A tryptophan on one helix of the target, flanked by a glutamate and several small or nonpolar residues, marks the site this nanobody covers. The target is a sigma factor-like helix-turn-helix DNA-binding protein from Paenibacillus. Every structure and binding effect here is computed, and none is measured.

Target sequence: MHSAINSAGLTDRQTEAIAWVYGVDLTQERAAAIMGVLRQTVAKLADEAVDKIAAVYQRWDYGEVTCEYSETSQQAA

Starting nanobody: QVQLVESGGRLVQTGGSLRLSCAASGDTSGIVIMGWFRQAPGKEREFVAAISWSSGNTYYADSVAGRFTISRDNAKNTVALQMNSLKPEDTAIYYCAAVVWLSDGRLAPYWGQGTQVTVSS

The predicted pose of the binder on its target:
């Protein structure tokens, strides 16, 4: 979802890494060649992006809004 | 859904120049990266150039660096590839590609139909 990207707070490099690896389904080595970085840098960027996105989905699992501390919280999930 | 339409491929002589264009239409609000891949007969599709929508960073395959330039056109959802100093080994079908965040949270690639570039000796 477009809102999930905005909520996760990904850096440009994190976004680019997951676009290559998960979007185009390139290997980390090929993504690294494109981005001009080491493979392990792509791996780190992708892992960081996944962690940030997962944190957003966790909050969505507990409620209808993206805010963990909603003032009108629904039943605690 | 995103549709990509390439244009500009044709026959040119070695040393010549050519400009390719790709227009994205449909639900384009989630575009992350747009760019170009190419496939020559009997070869695997290979990366050529890309531009990030958020950062504006550009990326080039080593084989085209310094000869090709990717840019966004004023129409935001259009990219162009300026190809200079063309060589016979640049002969290929050039495919526009976009990576898009979909509204259901997936990252998905979209590909154009391709435009043929032929560089004669």
């Amino acid at each position: 979802m477009h809102s999930a990207i905005n909520s996760a707070g990904l850096t440009d490099r994190q976004t680019e890494a997951i676009a290559w690896v998960y979007g185009v389904d390139l290997t980390q080595e090929r993504a690294a060649a494109i981005m001009g970085v080491l493979r392990q840098t792509v791996a780190k960027l992708a892992d960081e992006a996944v962690d940030k996105i997962a944190a957003v989905y966790q909050r969505w699992d507990y409620g209808e809004v993206t805010c963990e501390y909603s003032e009108t919280s629904q039943q605690a999930a | 859904q995103v549709q990509l339409v390439e244009s500009g491929g044709r026959l040119v002589q070695t040393g010549g120049s050519l400009r390719l264009s790709c227009a994205a239409s449909g639900d384009t609000s989630g575009i992350v990266i747009m760019g170009w891949f190419r496939q020559a007969p009997g070869k695997e599709r290979e990366f050529v150039a890309a531009i990030s929508w958020s950062s504006g960073n550009t990326y080039y395959a080593d084989s085209v660096a310094g000869r090709f330039t990717i840019s966004r056109d004023n129409a935001k959802n259009t990219v162009a590839l300026q190809m200079n100093s063309l060589k016979p080994e640049d002969t290929a079908i050039y495919y526009c590609a976009a990576v898009v965040w979909l509204s259901d949270g997936r990252l998905a690639p979209y590909w154009g139909q391709g435009t043929q570039v032929t560089v004669s000796s």

Numbering runs sequentially along each chain, following no antibody scheme. The target's Trp20 initially lies against the binder's Ile33, Phe37, Phe47 and Ala50. Of the binder's three variable loops, CDR1 and CDR2 meet target Glu16, while CDR3 reaches Ile18 and Gly23. Each candidate is made from the template, the best design so far.

## Candidate 1: L107F

The binder's Leu107, in CDR3, rests against target Ile18 and Gly23. The predicted verdict on L107F is detrimental, so leucine stays. No reliable pose emerges, though a rigid aromatic ring may fit poorly so close to the helix.

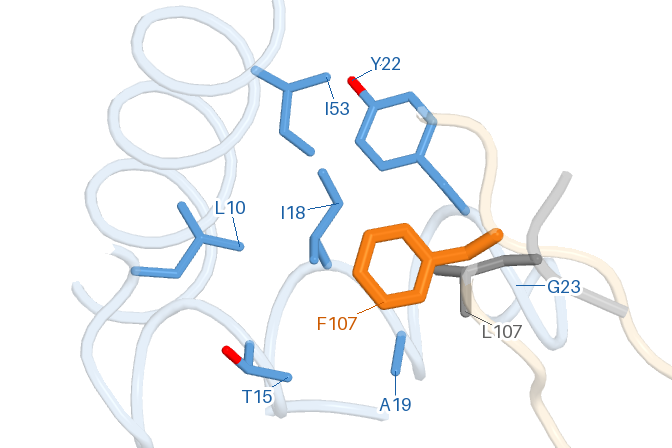
L107F is shown with the old side chain gray, the new one orange, and target residues including Ile18 and Gly23 blue. These views use one predicted model apiece and draw its polar contacts as dashes; a bond that most other predictions lack is treated as absent in the text.

## Candidate 2: S52E/L107N

Ser52 in CDR2 hydrogen-bonds to target Glu16, while Leu107 covers target Ile18 and Gly23. S52E/L107N yields a binder predicted to grip far less firmly than the template, and it is dropped. Its pose is uncertain. Charge repulsion from Glu16 or a polar amide on a nonpolar patch could each be responsible.

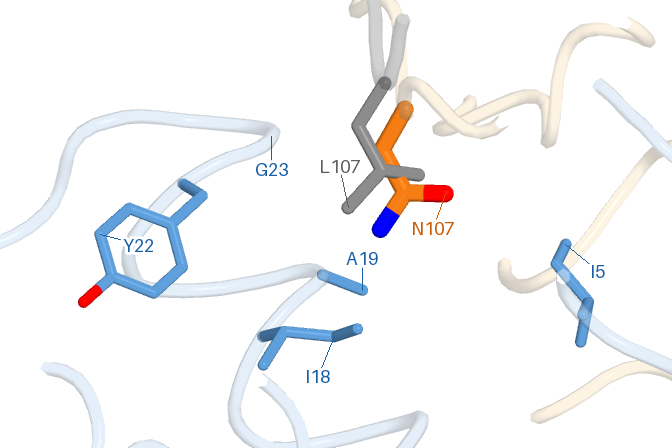
L107N is laid onto the template's pose beside target Ile18, Tyr22 and Gly23.

## Candidate 3: I33R/L107M

Ile33 in CDR1 touches target Glu16, Ala19 and Trp20, and Leu107 again starts against target Ile18 and Gly23. If I33R/L107M goes ahead, the template is expected to remain much the better binder, so neither change is kept. The variant cannot be placed confidently. Arginine may be too long and polar beside Trp20, but its effect cannot be separated from methionine's.

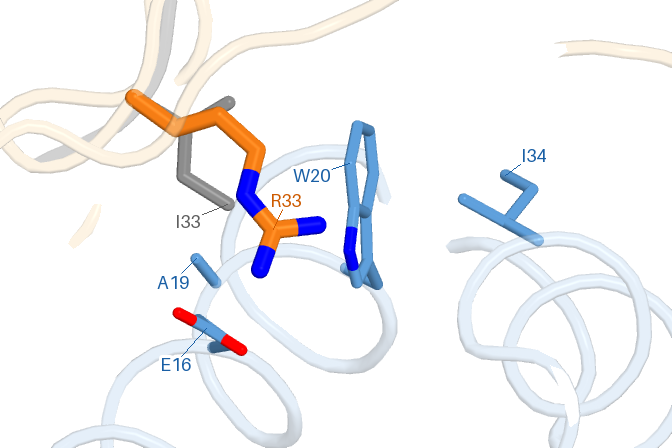
I33R is laid onto the template's pose near target Glu16, Ala19 and Trp20.

## Candidate 4: V32Q/D104L

Val32 in CDR1 grazes target Thr15 and Ala19, and Asp104 in CDR3 grazes target Met1. V32Q/D104L is computed to be detrimental, and the template stands. Gln32 brushes only Thr15, while Leu104 skims target Tyr57, Tyr62 and Tyr69. The binder shifts and its Phe37 leaves target Trp20, a loss these light contacts probably cannot repay.

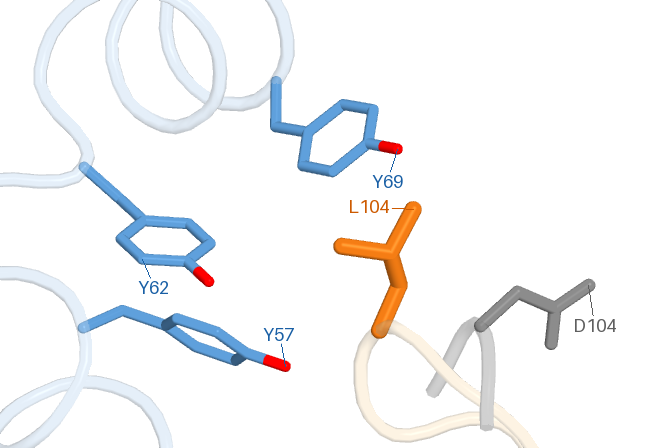
D104L appears near target Tyr57, Tyr62 and Tyr69, with the old binder laid onto the new pose.

## Candidate 5: S55G

Ser55 in CDR2 leans on target Asp12 and hydrogen-bonds to Glu16. S55G gives a weaker predicted grip than the template, so serine stays. There is no dependable pose, but losing the hydroxyl that pairs with the carboxylate is a plausible cause.

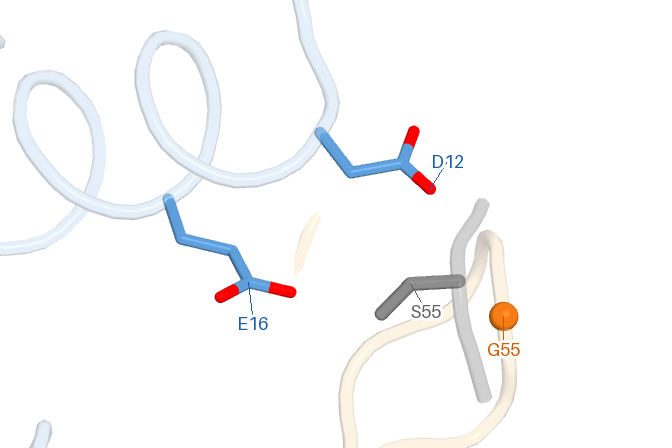
S55G is shown beside target Asp12 and Glu16.

## Candidate 6: G105V

Gly105 in CDR3 lightly brushes target Met1 and Tyr57. With G105V, the template is expected to be roughly matched as a binder, and glycine remains. Valine meets target Ile53 and Tyr57, and binder Asp104 gains a hydrogen bond to that tyrosine. However, binder Trp101 loses Ile53, so gains and losses may cancel.

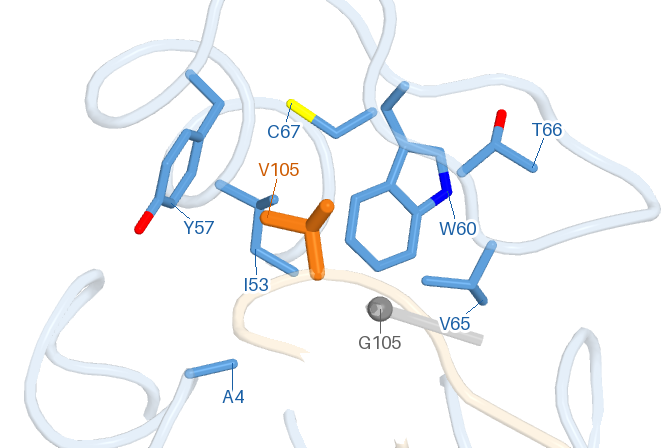
G105V is shown near target Ile53, Tyr57 and Trp60.

## Candidate 7: S103P

Ser103 in CDR3 makes only glancing contact with target Met1. The predicted verdict on S103P is beneficial, and this candidate becomes the template. Proline merely grazes target His2, and binder Trp101 loses target Ile53, so the contacts do not explain the gain. Proline restricts the backbone and may steady a useful loop shape.

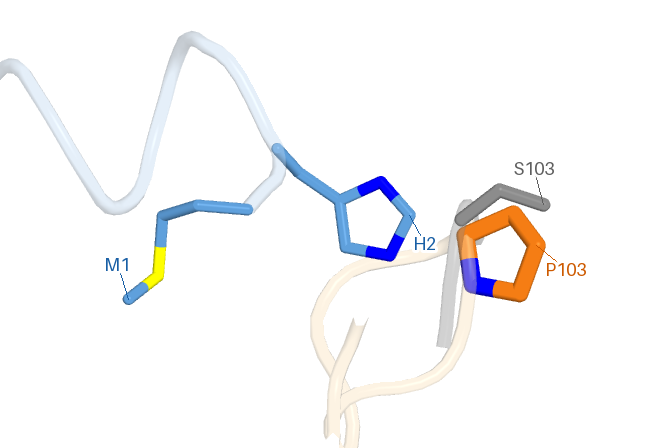
S103P is shown beside target Met1 and His2.

## Candidate 8: I33N/Y59F

Ile33 now touches target Glu16 and Trp20. Tyr59 in CDR2 hydrogen-bonds to target Glu16 and lies against Ile34 and Met35. I33N/Y59F yields a binder modelled to hold far less firmly, and it is set aside.

Asn33 only skims Ala19 and Trp20. Phe59 touches Glu16, Trp20 and Ile34 but has no hydroxyl to donate. Glu16 also loses its bond to binder Ser52, while gaining one to binder Asn57. Poorer nonpolar packing and rearranged hydrogen bonds may both contribute.

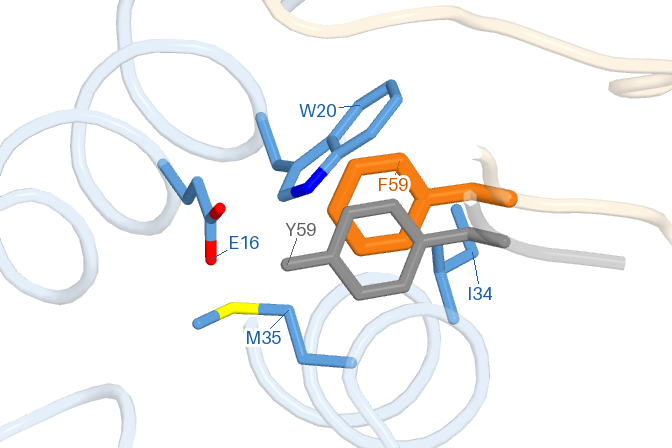
Y59F is shown among target Glu16, Trp20, Ile34 and Met35.

## Candidate 9: I33L

Here the binder's Ile33, against target Glu16 and Trp20, becomes its isomer. If I33L goes ahead, the template is predicted to be outperformed, so the change is carried forward. Leucine contacts Ala19 and Trp20. Binder Phe37 and Trp101 reach target Val24 and Leu10 respectively, and the backbone of binder Gly105 hydrogen-bonds to target Tyr69. Moving the side-chain branch outward may let the surfaces settle together.

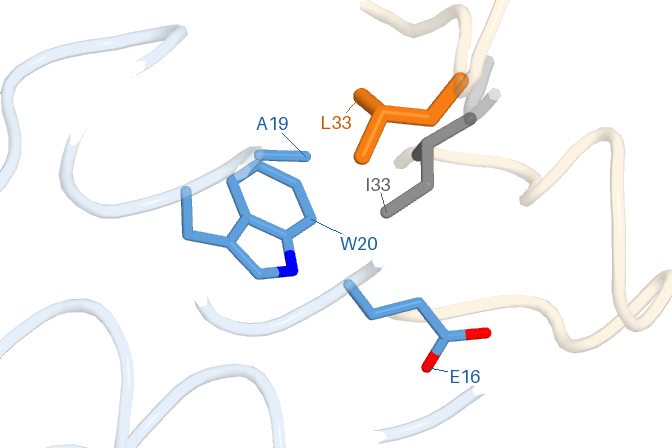
I33L is shown beside target Glu16, Ala19 and Trp20.

## Candidate 10: P109R

Pro109 in CDR3 sits against target Gly23. P109R is computed to be strongly detrimental, so proline stays. Arginine touches target Gly23 and Val24 and hydrogen-bonds to the latter's backbone, but the binder moves. The contacts with target Leu10 and Tyr69 disappear, as does a salt bridge from binder Glu44 to target Arg30. Accommodating the long side chain seems to cost more elsewhere than it gains locally.

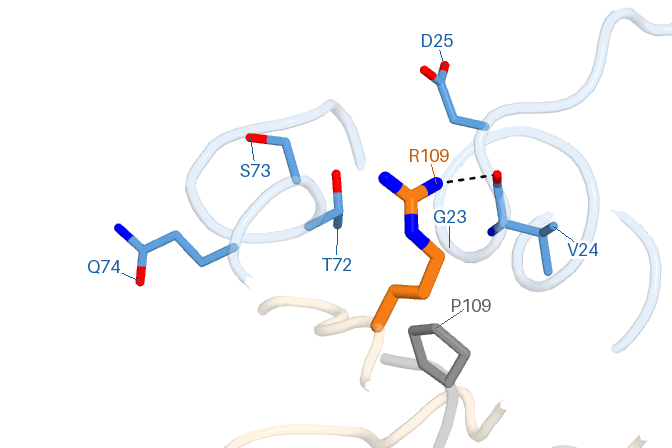
P109R is shown near target Gly23, Val24 and Asp25.

## Candidate 11: S52A/S54G

In CDR2, Ser52 and Ser54 hydrogen-bond to target Glu16 and Asp12 respectively. S52A/S54G yields a binder predicted to grip more firmly, and it becomes the template. Both bonds vanish: Ala52 still rests on Glu16, while Gly54 hardly reaches Asp12. The contacts do not explain the gain, and neither change can be credited alone. Perhaps these hydroxyls are just as well satisfied by water.

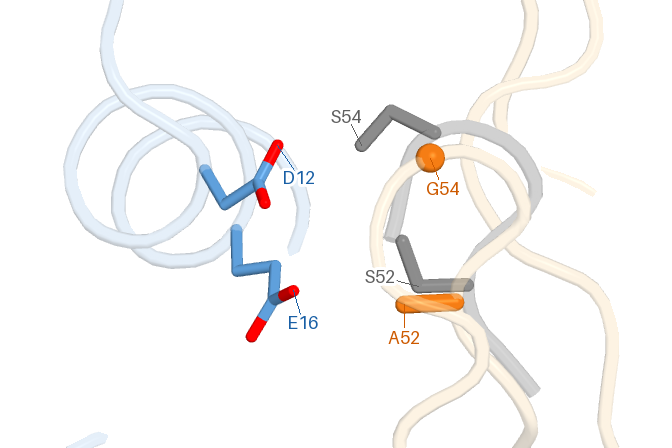
S52A/S54G is shown beside target Asp12 and Glu16.

## Candidate 12: V100S

Val100 in CDR3 has no consistent contact with the target. With V100S, predicted binding about matches the template's, and valine stays. Serine finds no lasting partner either, which probably explains the indifference.

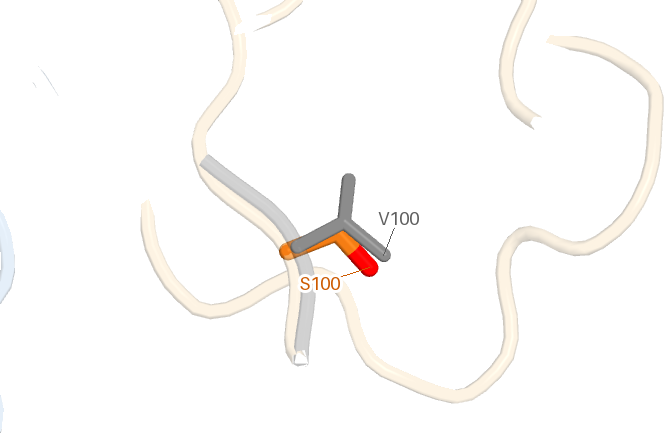
V100S is shown with no target residue close enough to draw.

## Candidate 13: G30S

Gly30 in CDR1 makes no sustained contact with the target. The predicted verdict on G30S is inconsequential, leaving the template unchanged. Serine also stays out of the interface, where a small addition presumably matters little.

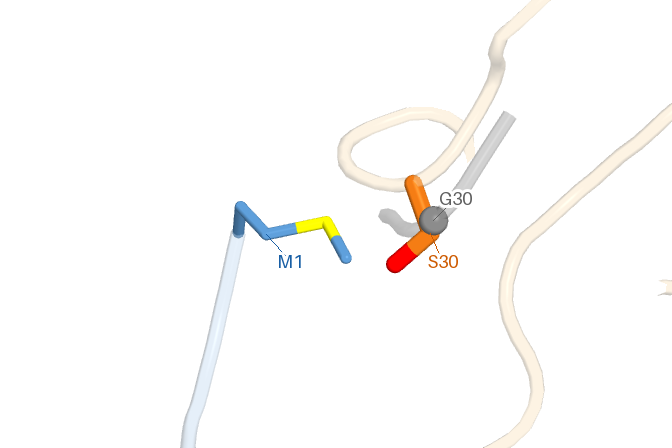
G30S is shown with target Met1.

## Candidate 14: L107I

In the current template, Leu107 rests on target Ile18. L107I gives a far weaker predicted grip and is discarded. Yet isoleucine touches target Ile18, Ala19, Tyr22 and Gly23, and the binder gains contacts with target Met1 and His2. These additions do not account for the loss. Branching next to the backbone may strain the loop, suggesting that leucine's particular shape matters.

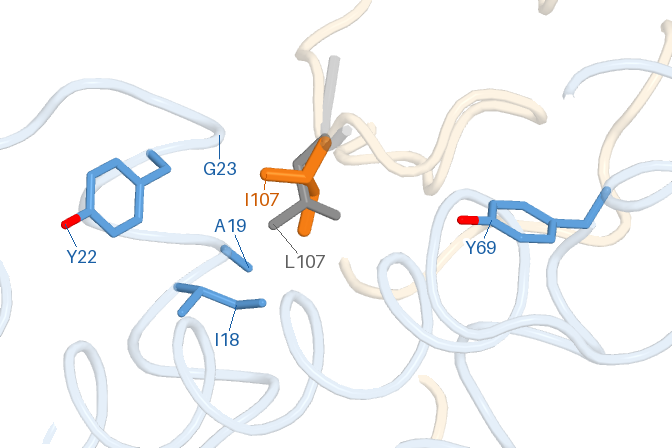
L107I is shown among target Ile18, Ala19, Tyr22 and Gly23.

## Candidate 15: G105I

The binder's Gly105 now skims target Ile53, Tyr57 and Tyr69. If G105I goes ahead, the template is expected to be about equalled, so glycine stays. Isoleucine spreads over target Ala4, Ile5, Ile53, Val56, Tyr57 and Trp60. As with valine, extra nonpolar contact brings no clear benefit, perhaps because it costs glycine's backbone freedom.

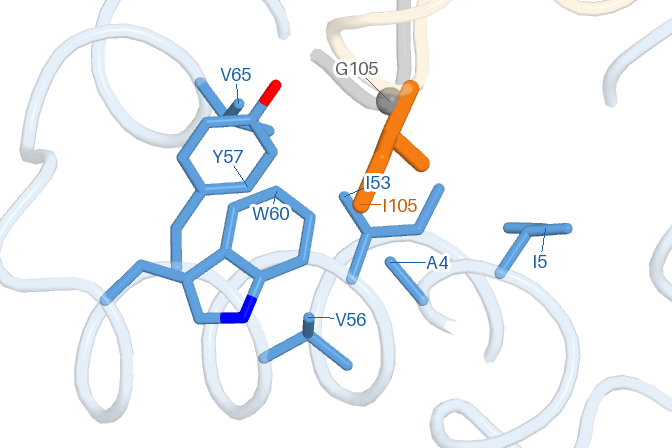
G105I is shown near target Ile5, Ile53, Tyr57 and Trp60.

## Candidate 16: Y59S

The binder's Tyr59 hydrogen-bonds to target Glu16 and covers target Ile34 and Met35. Y59S is computed to be strongly detrimental, and tyrosine is retained. No trustworthy pose results, but serine is probably too short to reach the carboxylate or replace the ring's packing.

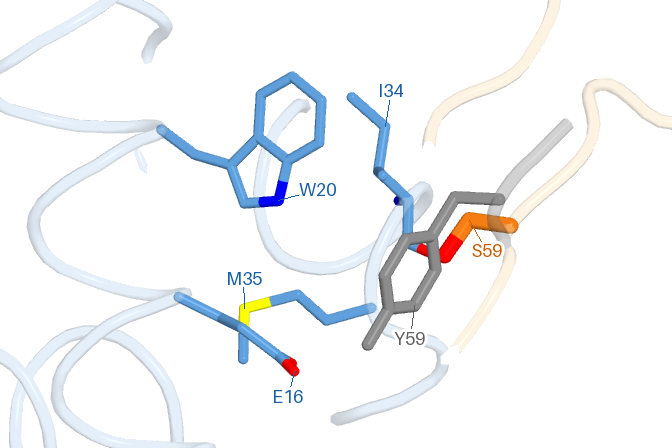
Y59S is shown with target Glu16, Trp20, Ile34 and Met35.

## What the target wants

The best design carries I33L/S52A/S54G/S103P. It is predicted to bind far better than the starting nanobody, with a confidently modelled interface.

Final nanobody: QVQLVESGGRLVQTGGSLRLSCAASGDTSGIVLMGWFRQAPGKEREFVAAIAWGSGNTYYADSVAGRFTISRDNAKNTVALQMNSLKPEDTAIYYCAAVVWLPDGRLAPYWGQGTQVTVSS

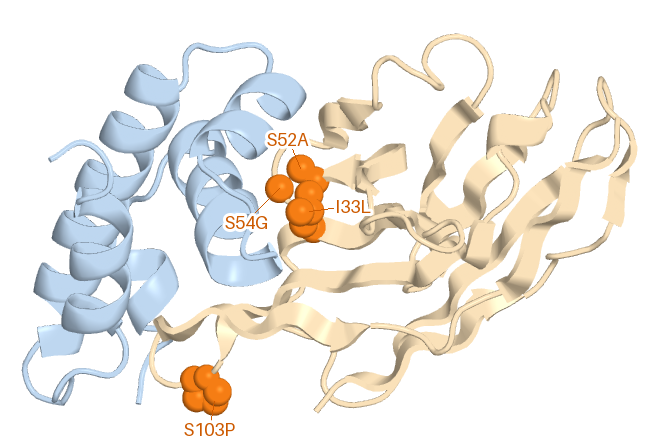
The final complex shows the target in pale blue, the binder in pale orange, and side chains that differ from the start as orange spheres.

The predictions favor nonpolar cover for target Trp20, supplied by binder Leu33, Phe47 and Ala50, with leucine preferred to isoleucine at 33. At target Glu16, they favor keeping the hydrogen-bond donors Ser55 and Tyr59 of CDR2, the tyrosine also covering target Ile34 and Met35. Not every hydroxyl is needed, since alanine and glycine together outdo serines at binder positions 52 and 54.

In CDR3, the predictions favor proline at 103, leucine at 107 against target Ile18, and compact proline at 109 against target Gly23. Binder Trp101 spans target Ile5, Leu10, Ile18 and Ile53, although no candidate tests it. The changes tried at binder positions 30, 100 and 105 make little difference.

The predictions argue against phenylalanine or isoleucine at 107, arginine at 109, glycine at 55 and serine at 59. Polar residues at 33 and an acid at 52 also look unfavorable, though that evidence comes only from paired changes. Overall, they favor side chains of a fitting shape over those that simply touch more of the target.